# Fitting a nanobody to a strand and its neighboring loops

An exposed protein strand poses a chemical problem: its backbone must be met with the right geometry, while the charged and aromatic side chains around it need partners that compensate for displaced water. The site studied here, on a bacterial transcriptional regulator, combined such a strand with a nearby helix and loops. Nothing was measured: the structures were predicted, and every binding outcome was inferred from them.

Target sequence: MKAIIEVKRRGSVFNPARKQIAEAGRGRTPDYRLSFESARTLFAELTPARLDLLNTLRGLGPSSVYALAKAAGRNYSNVHTDIARLTELGLVDRNEDDTVEVKFNAVEIRMALEQAA

Starting nanobody: QVQLVESGGGLVQPGGSLRLSCAASGFTLSDYNMGWFRQDPGKEREFVAALLASGGAPAYADSVKGRFTISRDNAKNTLYLQMNNPKPEDTAVYYCARIRPGGNVRYPSGVDYWGQGTQVTVSS

In silico complex, binder last:
Amino acid sequence: MKAIIEVKRRGSVFNPARKQIAEAGRGRTPDYRLSFESARTLFAELTPARLDLLNTLRGLGPSSVYALAKAAGRNYSNVHTDIARLTELGLVDRNEDDTVEVKFNAVEIRMALEQAA
Amino acid sequence: QVQLVESGGGLVQPGGSLRLSCAASGFTLSDYNMGWFRQDPGKEREFVAALLASGGAPAYADSVKGRFTISRDNAKNTLYLQMNNPKPEDTAVYYCARIRPGGNVRYPSGVDYWGQGTQVTVSS
């Protein structure tokens, strides 16, 4: 399962030509798509530090925020804040035992550029 | 009293369109992450789309991206799901959901209030 983070194309509300596949119906969890209005808003949420934190947490597996902060070499309070926001964005899962984890095997950032005239 | 009321469900042909509405009362809709989930008989509710409170960023399950559009009208305190080009596999009960602060928008466990659901049936 991948997280696909994209910048919305200006003026495009319509892209009907793409074939869609219902992956949940075939026993596979569908990829997750999160769309931002601009690169500015995307990187305001997904800062380099937050992207690095996702990768560190993926490598650790289920971890306390404290253990994650130690592994990342970062201040606990800042890591706690980043994790809370990443959870709200749907990118981090919090388990019943209060550990956190990343279940995505990839994060892809996509921005379609304008076609050349 | 927090309440979410879905409407707009029904029978639709493949390639057609349908718009679901969720009228919210007891809270300001734009203060919360909001979502649409759907449920097949005998299955758990699955994520369809969410609209983040800050910045209004939409998120989608990949299976509906490009066909469904989540939006809101703050003046009417109403959440929408525009369903274009529906497929038979989109047949389900659709639920409006308010996401609790700190909740993961992709999971039912992140939801603090549900609507009653509205049936969408896409003919084969």

Numbering runs sequentially along each chain, without an antibody scheme. In the starting model, the binder's second complementarity-determining loop (CDR2) and the adjoining framework lay along target residues Asp31 to Phe36, while CDR3 met the region from target Glu88 to Asp93. Each trial mutated the running best, initially this nanobody.

## The CDR3 and CDR2 contact patches

In trial 1, with Asn104Ile, predicted binding weakened. In CDR3, Asn104 had rested against target Gly90 and hydrogen-bonded to target Asp93 and the Val92 backbone. The variant could not be placed reliably, but an isoleucine side chain cannot form those bonds, which probably mattered.

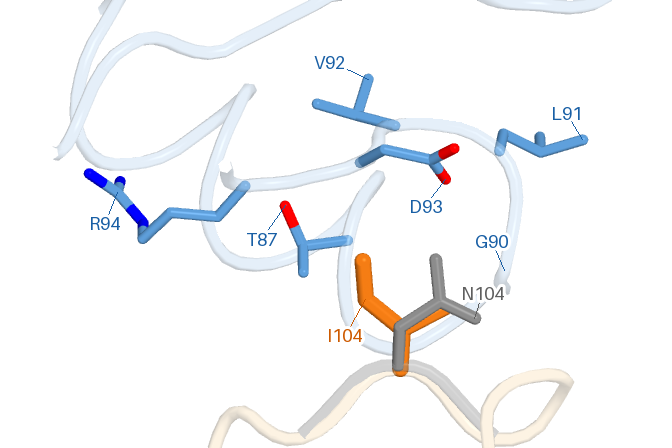
Asn104Ile is overlaid on the earlier pose near target Gly90, Val92 and Asp93, with the old side chain gray, the new one orange and target residues blue. Each close-up shows one of several predicted models, with close polar atoms joined by dashes; the discussion ignores those that don't recur across predictions.

Trial 2 gave the Gly56Arg variant, which was predicted to bind worse. This CDR2 glycine had no stable target contact, and the variant had no dependable pose, so the contacts did not explain the loss.

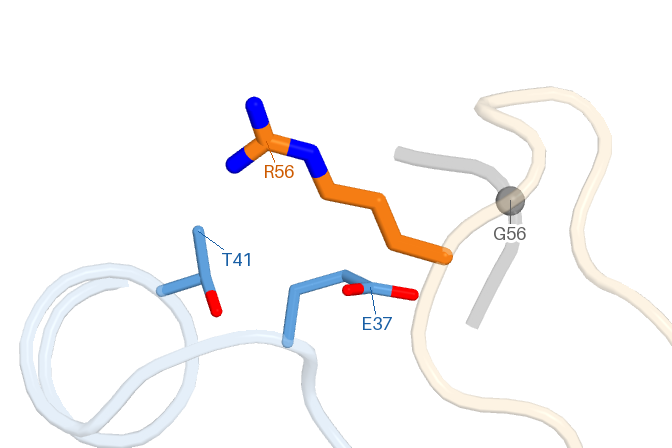
Gly56Arg is overlaid on the earlier pose beside target Glu37 and Thr41.

As a variant of the running best, Tyr107Asp in trial 3 was a weaker predicted binder. The CDR3 tyrosine had leaned on target Asp93 and hydrogen-bonded to it. No reliable arrangement emerged, though repulsion between neighboring carboxylates was a plausible cause.

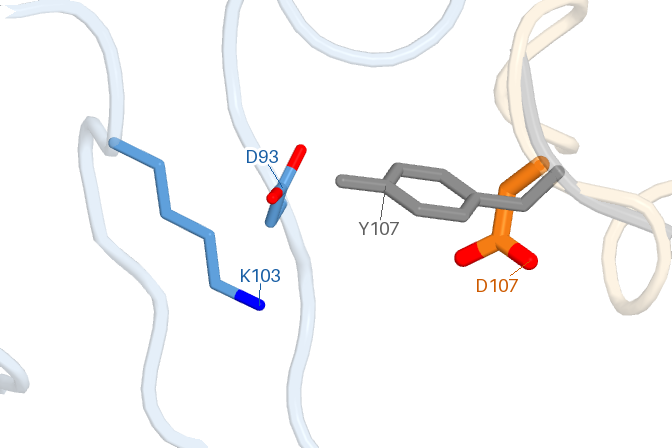
Tyr107Asp is overlaid on the earlier pose beside target Asp93 and Lys103.

In trial 4, Ser54Tyr/Asn104Asp was computed to be affinity-reducing. Ser54 in CDR2 had hydrogen-bonded to target Arg85, and Asn104 to target Asp93. The variant's placement was uncertain. Either tyrosine's bulk or an acid facing Asp93 could have been responsible.

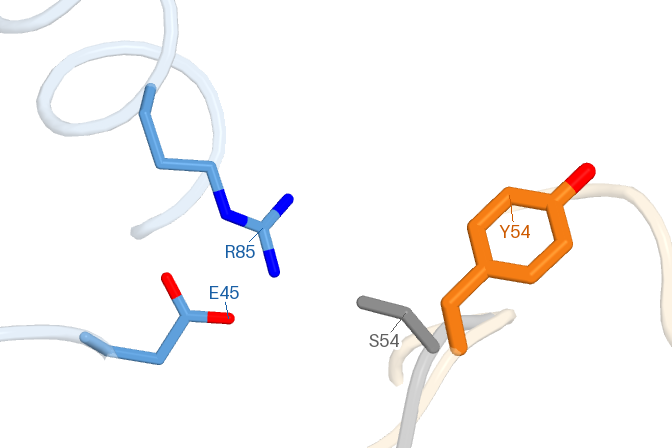
Ser54Tyr is overlaid on the earlier pose beside target Glu45 and Arg85.

Introduced in trial 5, Leu52Ala/Val105Ile was a setback for predicted binding. Leu52 in CDR2 and Val105 in CDR3 had only grazed the target, both near its Glu88 and Leu89. With no trustworthy new pose, these light contacts did not reveal whether shrinking one side chain or enlarging the other hurt.

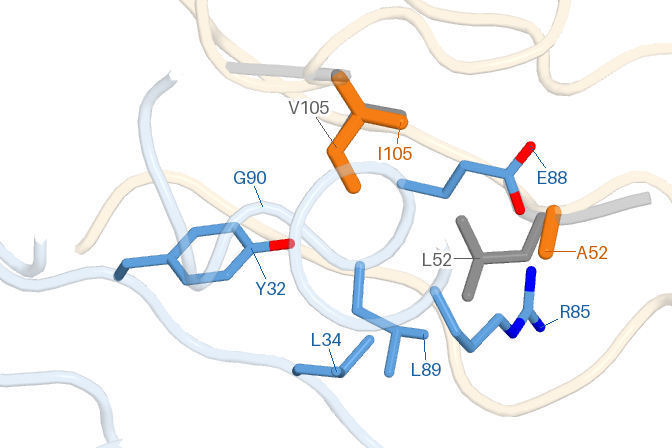
Leu52Ala/Val105Ile is overlaid on the earlier pose near target Tyr32, Leu34, Glu88 and Leu89.

With Gly102Asn/Val105Phe introduced in trial 6, modelled affinity fell. The backbone of CDR3 Gly102 had hydrogen-bonded to target Glu88, while Val105 had skimmed target Tyr32 and Gly90. The new geometry was unresolved; a phenyl ring might have crowded the site, or losing glycine might have strained the loop. The starting nanobody remained the running best.

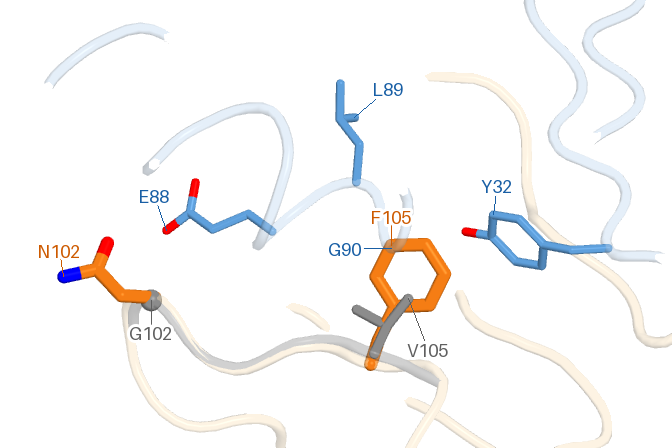
Gly102Asn/Val105Phe is overlaid on the earlier pose near target Tyr32, Glu88, Leu89 and Gly90.

## CDR2 along the target strand

In trial 7, with Pro58Thr, predicted binding improved greatly. Pro58 in CDR2 had lain against target Ser35 and shared a backbone hydrogen bond with it. Threonine kept that bond and both touched and hydrogen-bonded to target Lys8, which also gained a bond to the binder's Gly56 backbone.

Threonine favors extended strands and offers a hydroxyl and a backbone NH, both absent from proline, so it probably suited this pairing better. The variant became the running best.

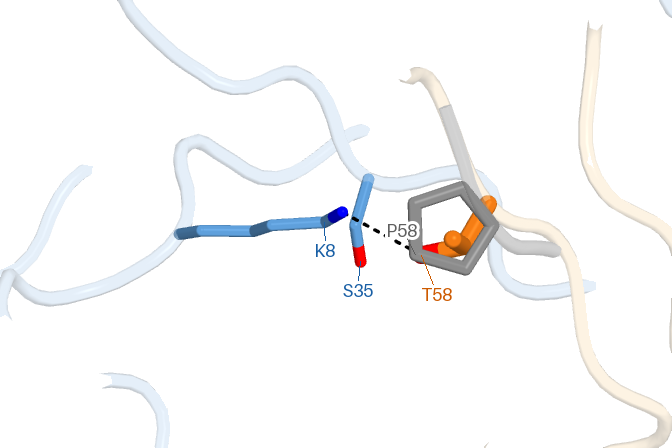
Pro58Thr is shown with target Lys8 and Ser35.

Trial 8 gave the Ala59Val/Gly103Gln variant, which was expected to bind worse. Ala59 in CDR2 had nestled against target Tyr32 and Leu34, whereas valine met only Tyr32. In CDR3, position 103 still just brushed target Thr87 and Glu88.

Elsewhere, binder Phe47 lost target Tyr32, binder Gly56 lost target Lys8, and binder Tyr60 lost its backbone bond to target Arg33. New hydrogen bonds from binder Asn33 and Ser54 to target Glu88 and Glu45, respectively, apparently did not compensate. Branched valine may have disturbed the strand pairing, although its effect was not isolated.

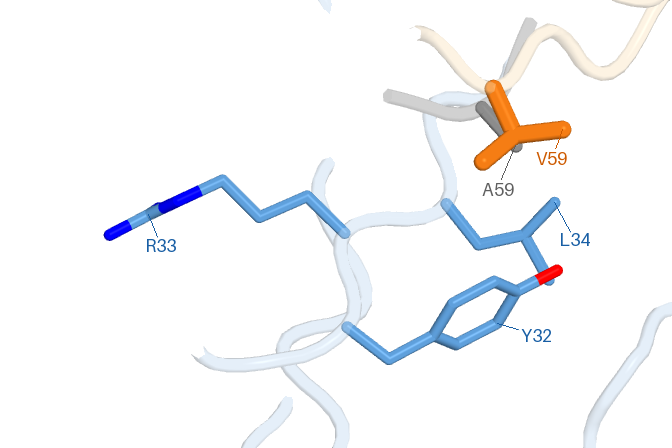
Ala59Val is shown with target Tyr32, Arg33 and Leu34.

As a variant of the running best, Ser54Gln in trial 9 was predicted to be about equally effective. Serine's hydrogen bond to target Arg85 gave way to faint contact with target Glu45 and Arg85, suggesting that the bond contributed little. Serine was retained.

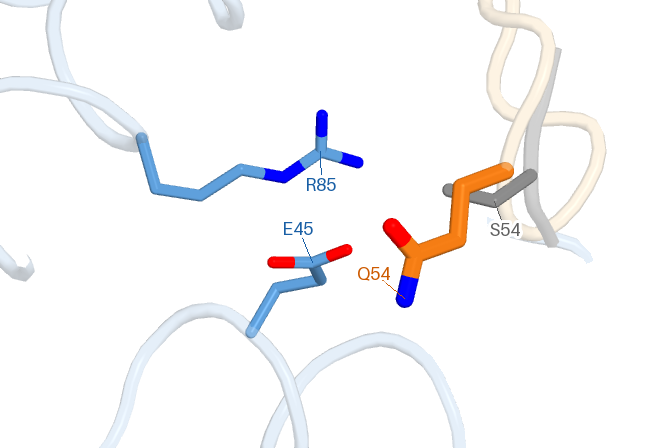
Ser54Gln is shown with target Glu45 and Arg85.

In trial 10, Gly56Arg/Gly110Ser was computed to be affinity-enhancing. Position 56 exchanged its bond to target Lys8 for a backbone-to-backbone bond with target Glu37, and settled against Glu37 and Thr41. Binder Thr58 lost its Lys8 contacts, and binder Lys65 lost a hydrogen bond to target Ser35 in this model. Position 110 in CDR3 had no persistent contact before or after.

Gly56Arg alone had fared worse in the Pro58 background. Thr58 may have allowed the backbone pairing to extend, but a contribution from Ser110 could not be excluded. Both mutations were carried forward.

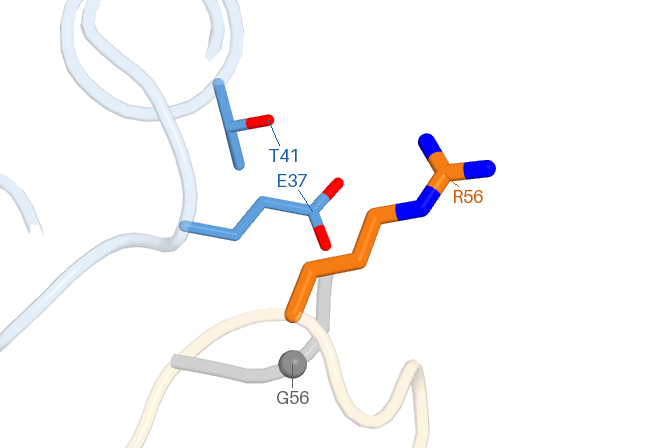
Gly56Arg is shown with target Glu37 and Thr41.

## CDR3 and the periphery

Introduced in trial 11, Tyr107Arg was an improvement for predicted binding. Tyrosine's contacts with target Asp93 disappeared, and arginine sat near the similarly charged target Lys103, so the local contacts did not explain the gain. Elsewhere, binder Asp62 no longer lay close to target Glu23, perhaps easing repulsion. Longer-range attraction to Asp93 would fit both this result and the loss with aspartate, but Arg107 formed no salt bridge. The mutation joined the running best.

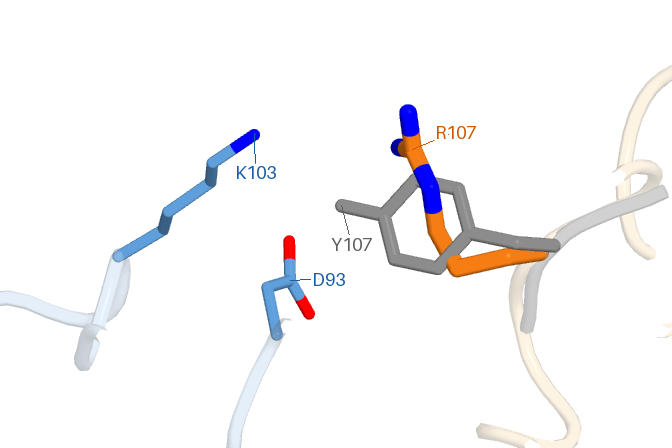
Tyr107Arg is shown with target Asp93 and Lys103.

With Gly103Leu introduced in trial 12, modelled affinity fell. Both residues only grazed target Thr87 and Glu88, leaving no explanation in the contacts. Since the variant containing Gln103 had also lost ground, the loop may have needed glycine's backbone freedom. Glycine stayed.

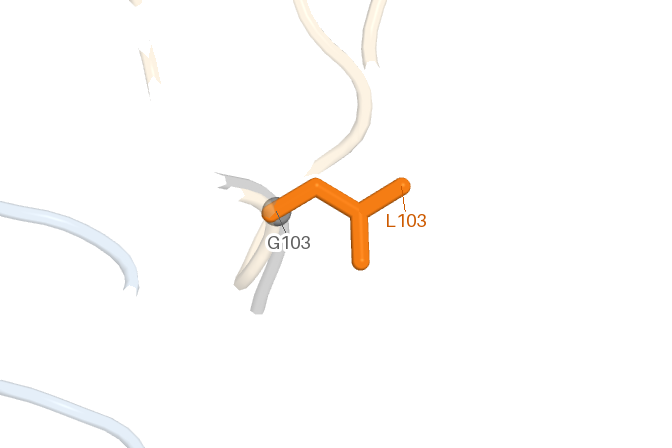
Gly103Leu is shown with no target residue close enough to draw.

In trial 13, with Asp31Thr, predicted binding held steady. This position in the binder's CDR1 made no lasting target contact with either side chain, consistent with its charge mattering little. The mutation was not kept.

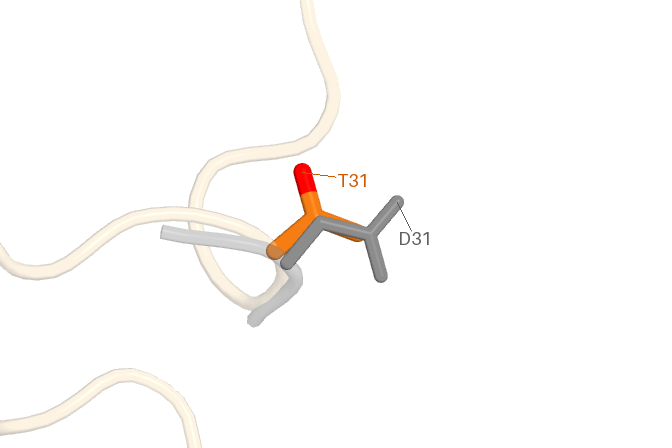
Asp31Thr is shown with no target residue within drawing range.

Trial 14 gave the Ile99Thr variant, which was predicted to bind about the same. Neither the hydrophobic residue nor its smaller, polar replacement engaged the target consistently from this CDR3 position, and isoleucine remained.

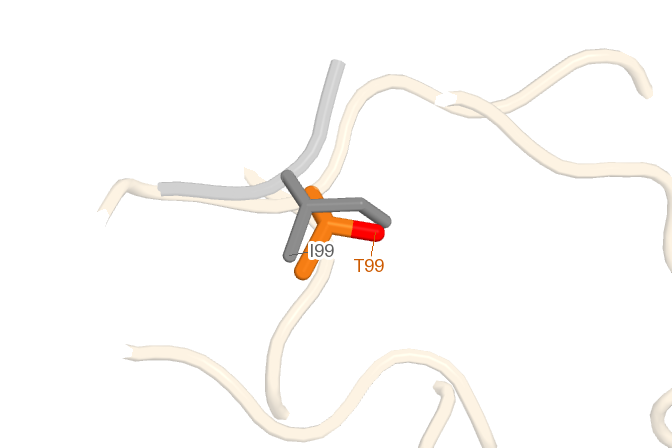
Ile99Thr is shown with no target residue near enough to include.

## Position 56 beside target Glu37

As a variant of the running best, Arg56His in trial 15 was a comparable predicted binder. Histidine preserved arginine's backbone bond and packing with target Glu37 and also touched target Thr41. Because histidine is mostly uncharged at neutral pH, a full positive charge seemed unnecessary.

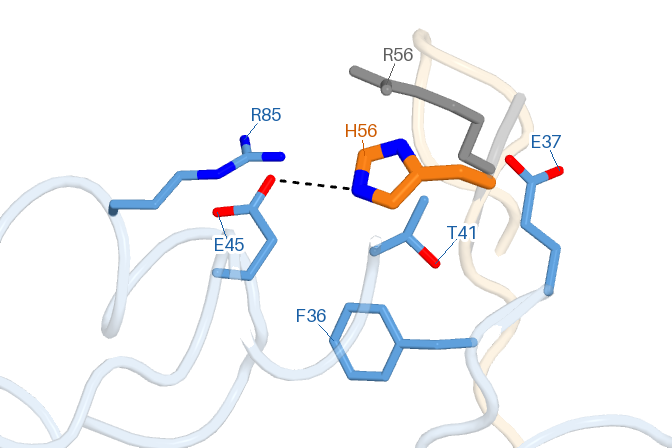
Arg56His is shown with target Phe36, Glu37 and Thr41.

In trial 16, Arg56Lys was computed to be affinity-neutral. Lysine likewise kept the backbone bond to target Glu37 and lay against Glu37 and Thr41. The similar results pointed to backbone pairing and packing, more than any particular side-chain tip. Arg56 stayed in the running best.

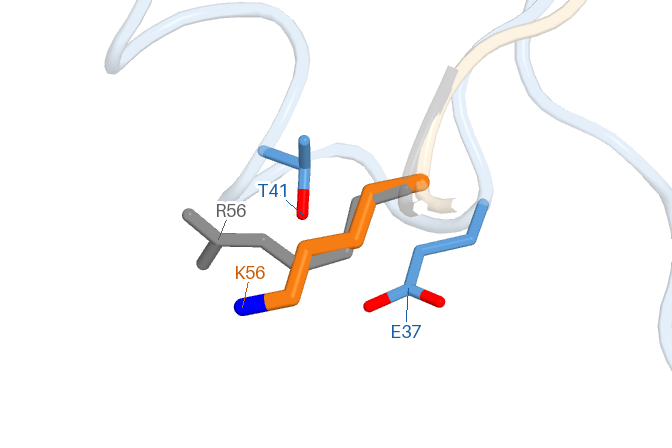
Arg56Lys is shown with target Glu37 and Thr41.

## CDR3 at the end of the target helix

Introduced in trial 17, Asn104Arg was a large setback for predicted binding. Asparagine had fitted against target Thr87 and Gly90 while hydrogen-bonding to target Asp93 and the Val92 backbone. The variant had no credible pose, despite offering Asp93 an opposite charge, and was dropped. Together with the isoleucine and aspartate variants, this suggested a need for a compact, neutral amide.

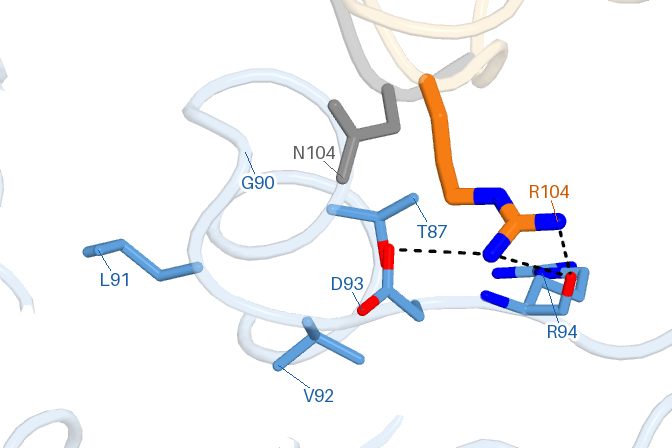
Asn104Arg is overlaid on the earlier pose near target Thr87, Gly90, Val92 and Asp93.

With Gly102Asn introduced in trial 18, modelled affinity held steady. The bond to target Glu88 survived, as a backbone interaction can, and binder Asp62 gained contact with target Pro30. This made Val105Phe the likelier cause of the loss in trial 6, although the backgrounds differed. Gly102 was retained.

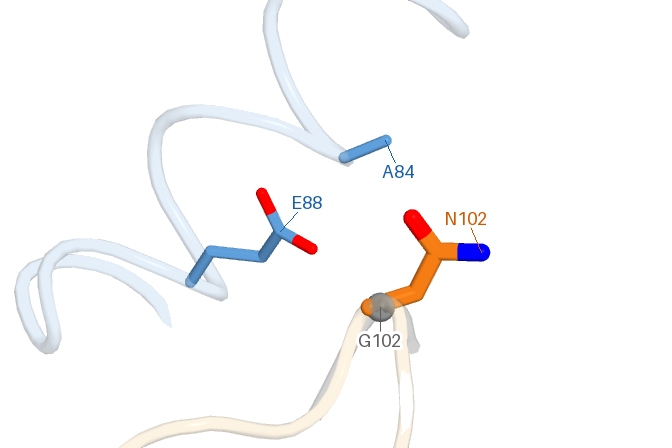
Gly102Asn is shown with target Ala84 and Glu88.

## The whole interface

The overall best design carried Gly56Arg/Pro58Thr/Tyr107Arg/Gly110Ser. It had a confidently modelled interface and was predicted to bind far better than the start.

Final sequence: QVQLVESGGGLVQPGGSLRLSCAASGFTLSDYNMGWFRQDPGKEREFVAALLASGRATAYADSVKGRFTISRDNAKNTLYLQMNNPKPEDTAVYYCARIRPGGNVRRPSSVDYWGQGTQVTVSS

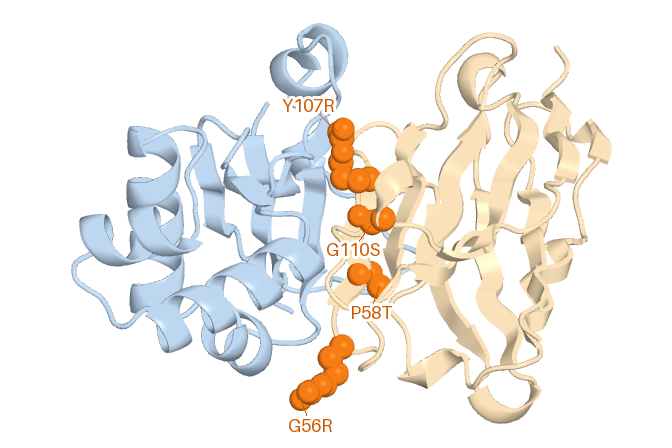
The final complex is shown with the target pale blue, the binder pale orange and the side chains that differ from the start as orange spheres.

The predictions favored a binder whose backbone at positions 56, 58, 60 and 62 paired with target Glu37, Ser35, Arg33 and Asp31, respectively. Threonine was much preferred to proline at 58, and with Thr58 and Ser110 present, arginine, lysine or histidine served at 56. Binder Phe47, Ala57 and Ala59 covered the target's hydrophobic Tyr32, Leu34 and Phe36. Binder Asp62 formed salt bridges with target Arg18 and Arg33, and binder Lys65 with target Glu6, although neither was varied.

In CDR3, the predictions favored flexible glycine at 103, asparagine's small amide at 104 and arginine at 107. The untested Arg106 lay against target Tyr32 and Phe104 and formed a salt bridge with target Asp93. The models argued against replacing Asn104 or Gly103 and against placing an acid near target Asp93. More tentatively, because the evidence came from paired mutations, they disfavored trimming binder Leu52 or adding bulk at 59 or 105.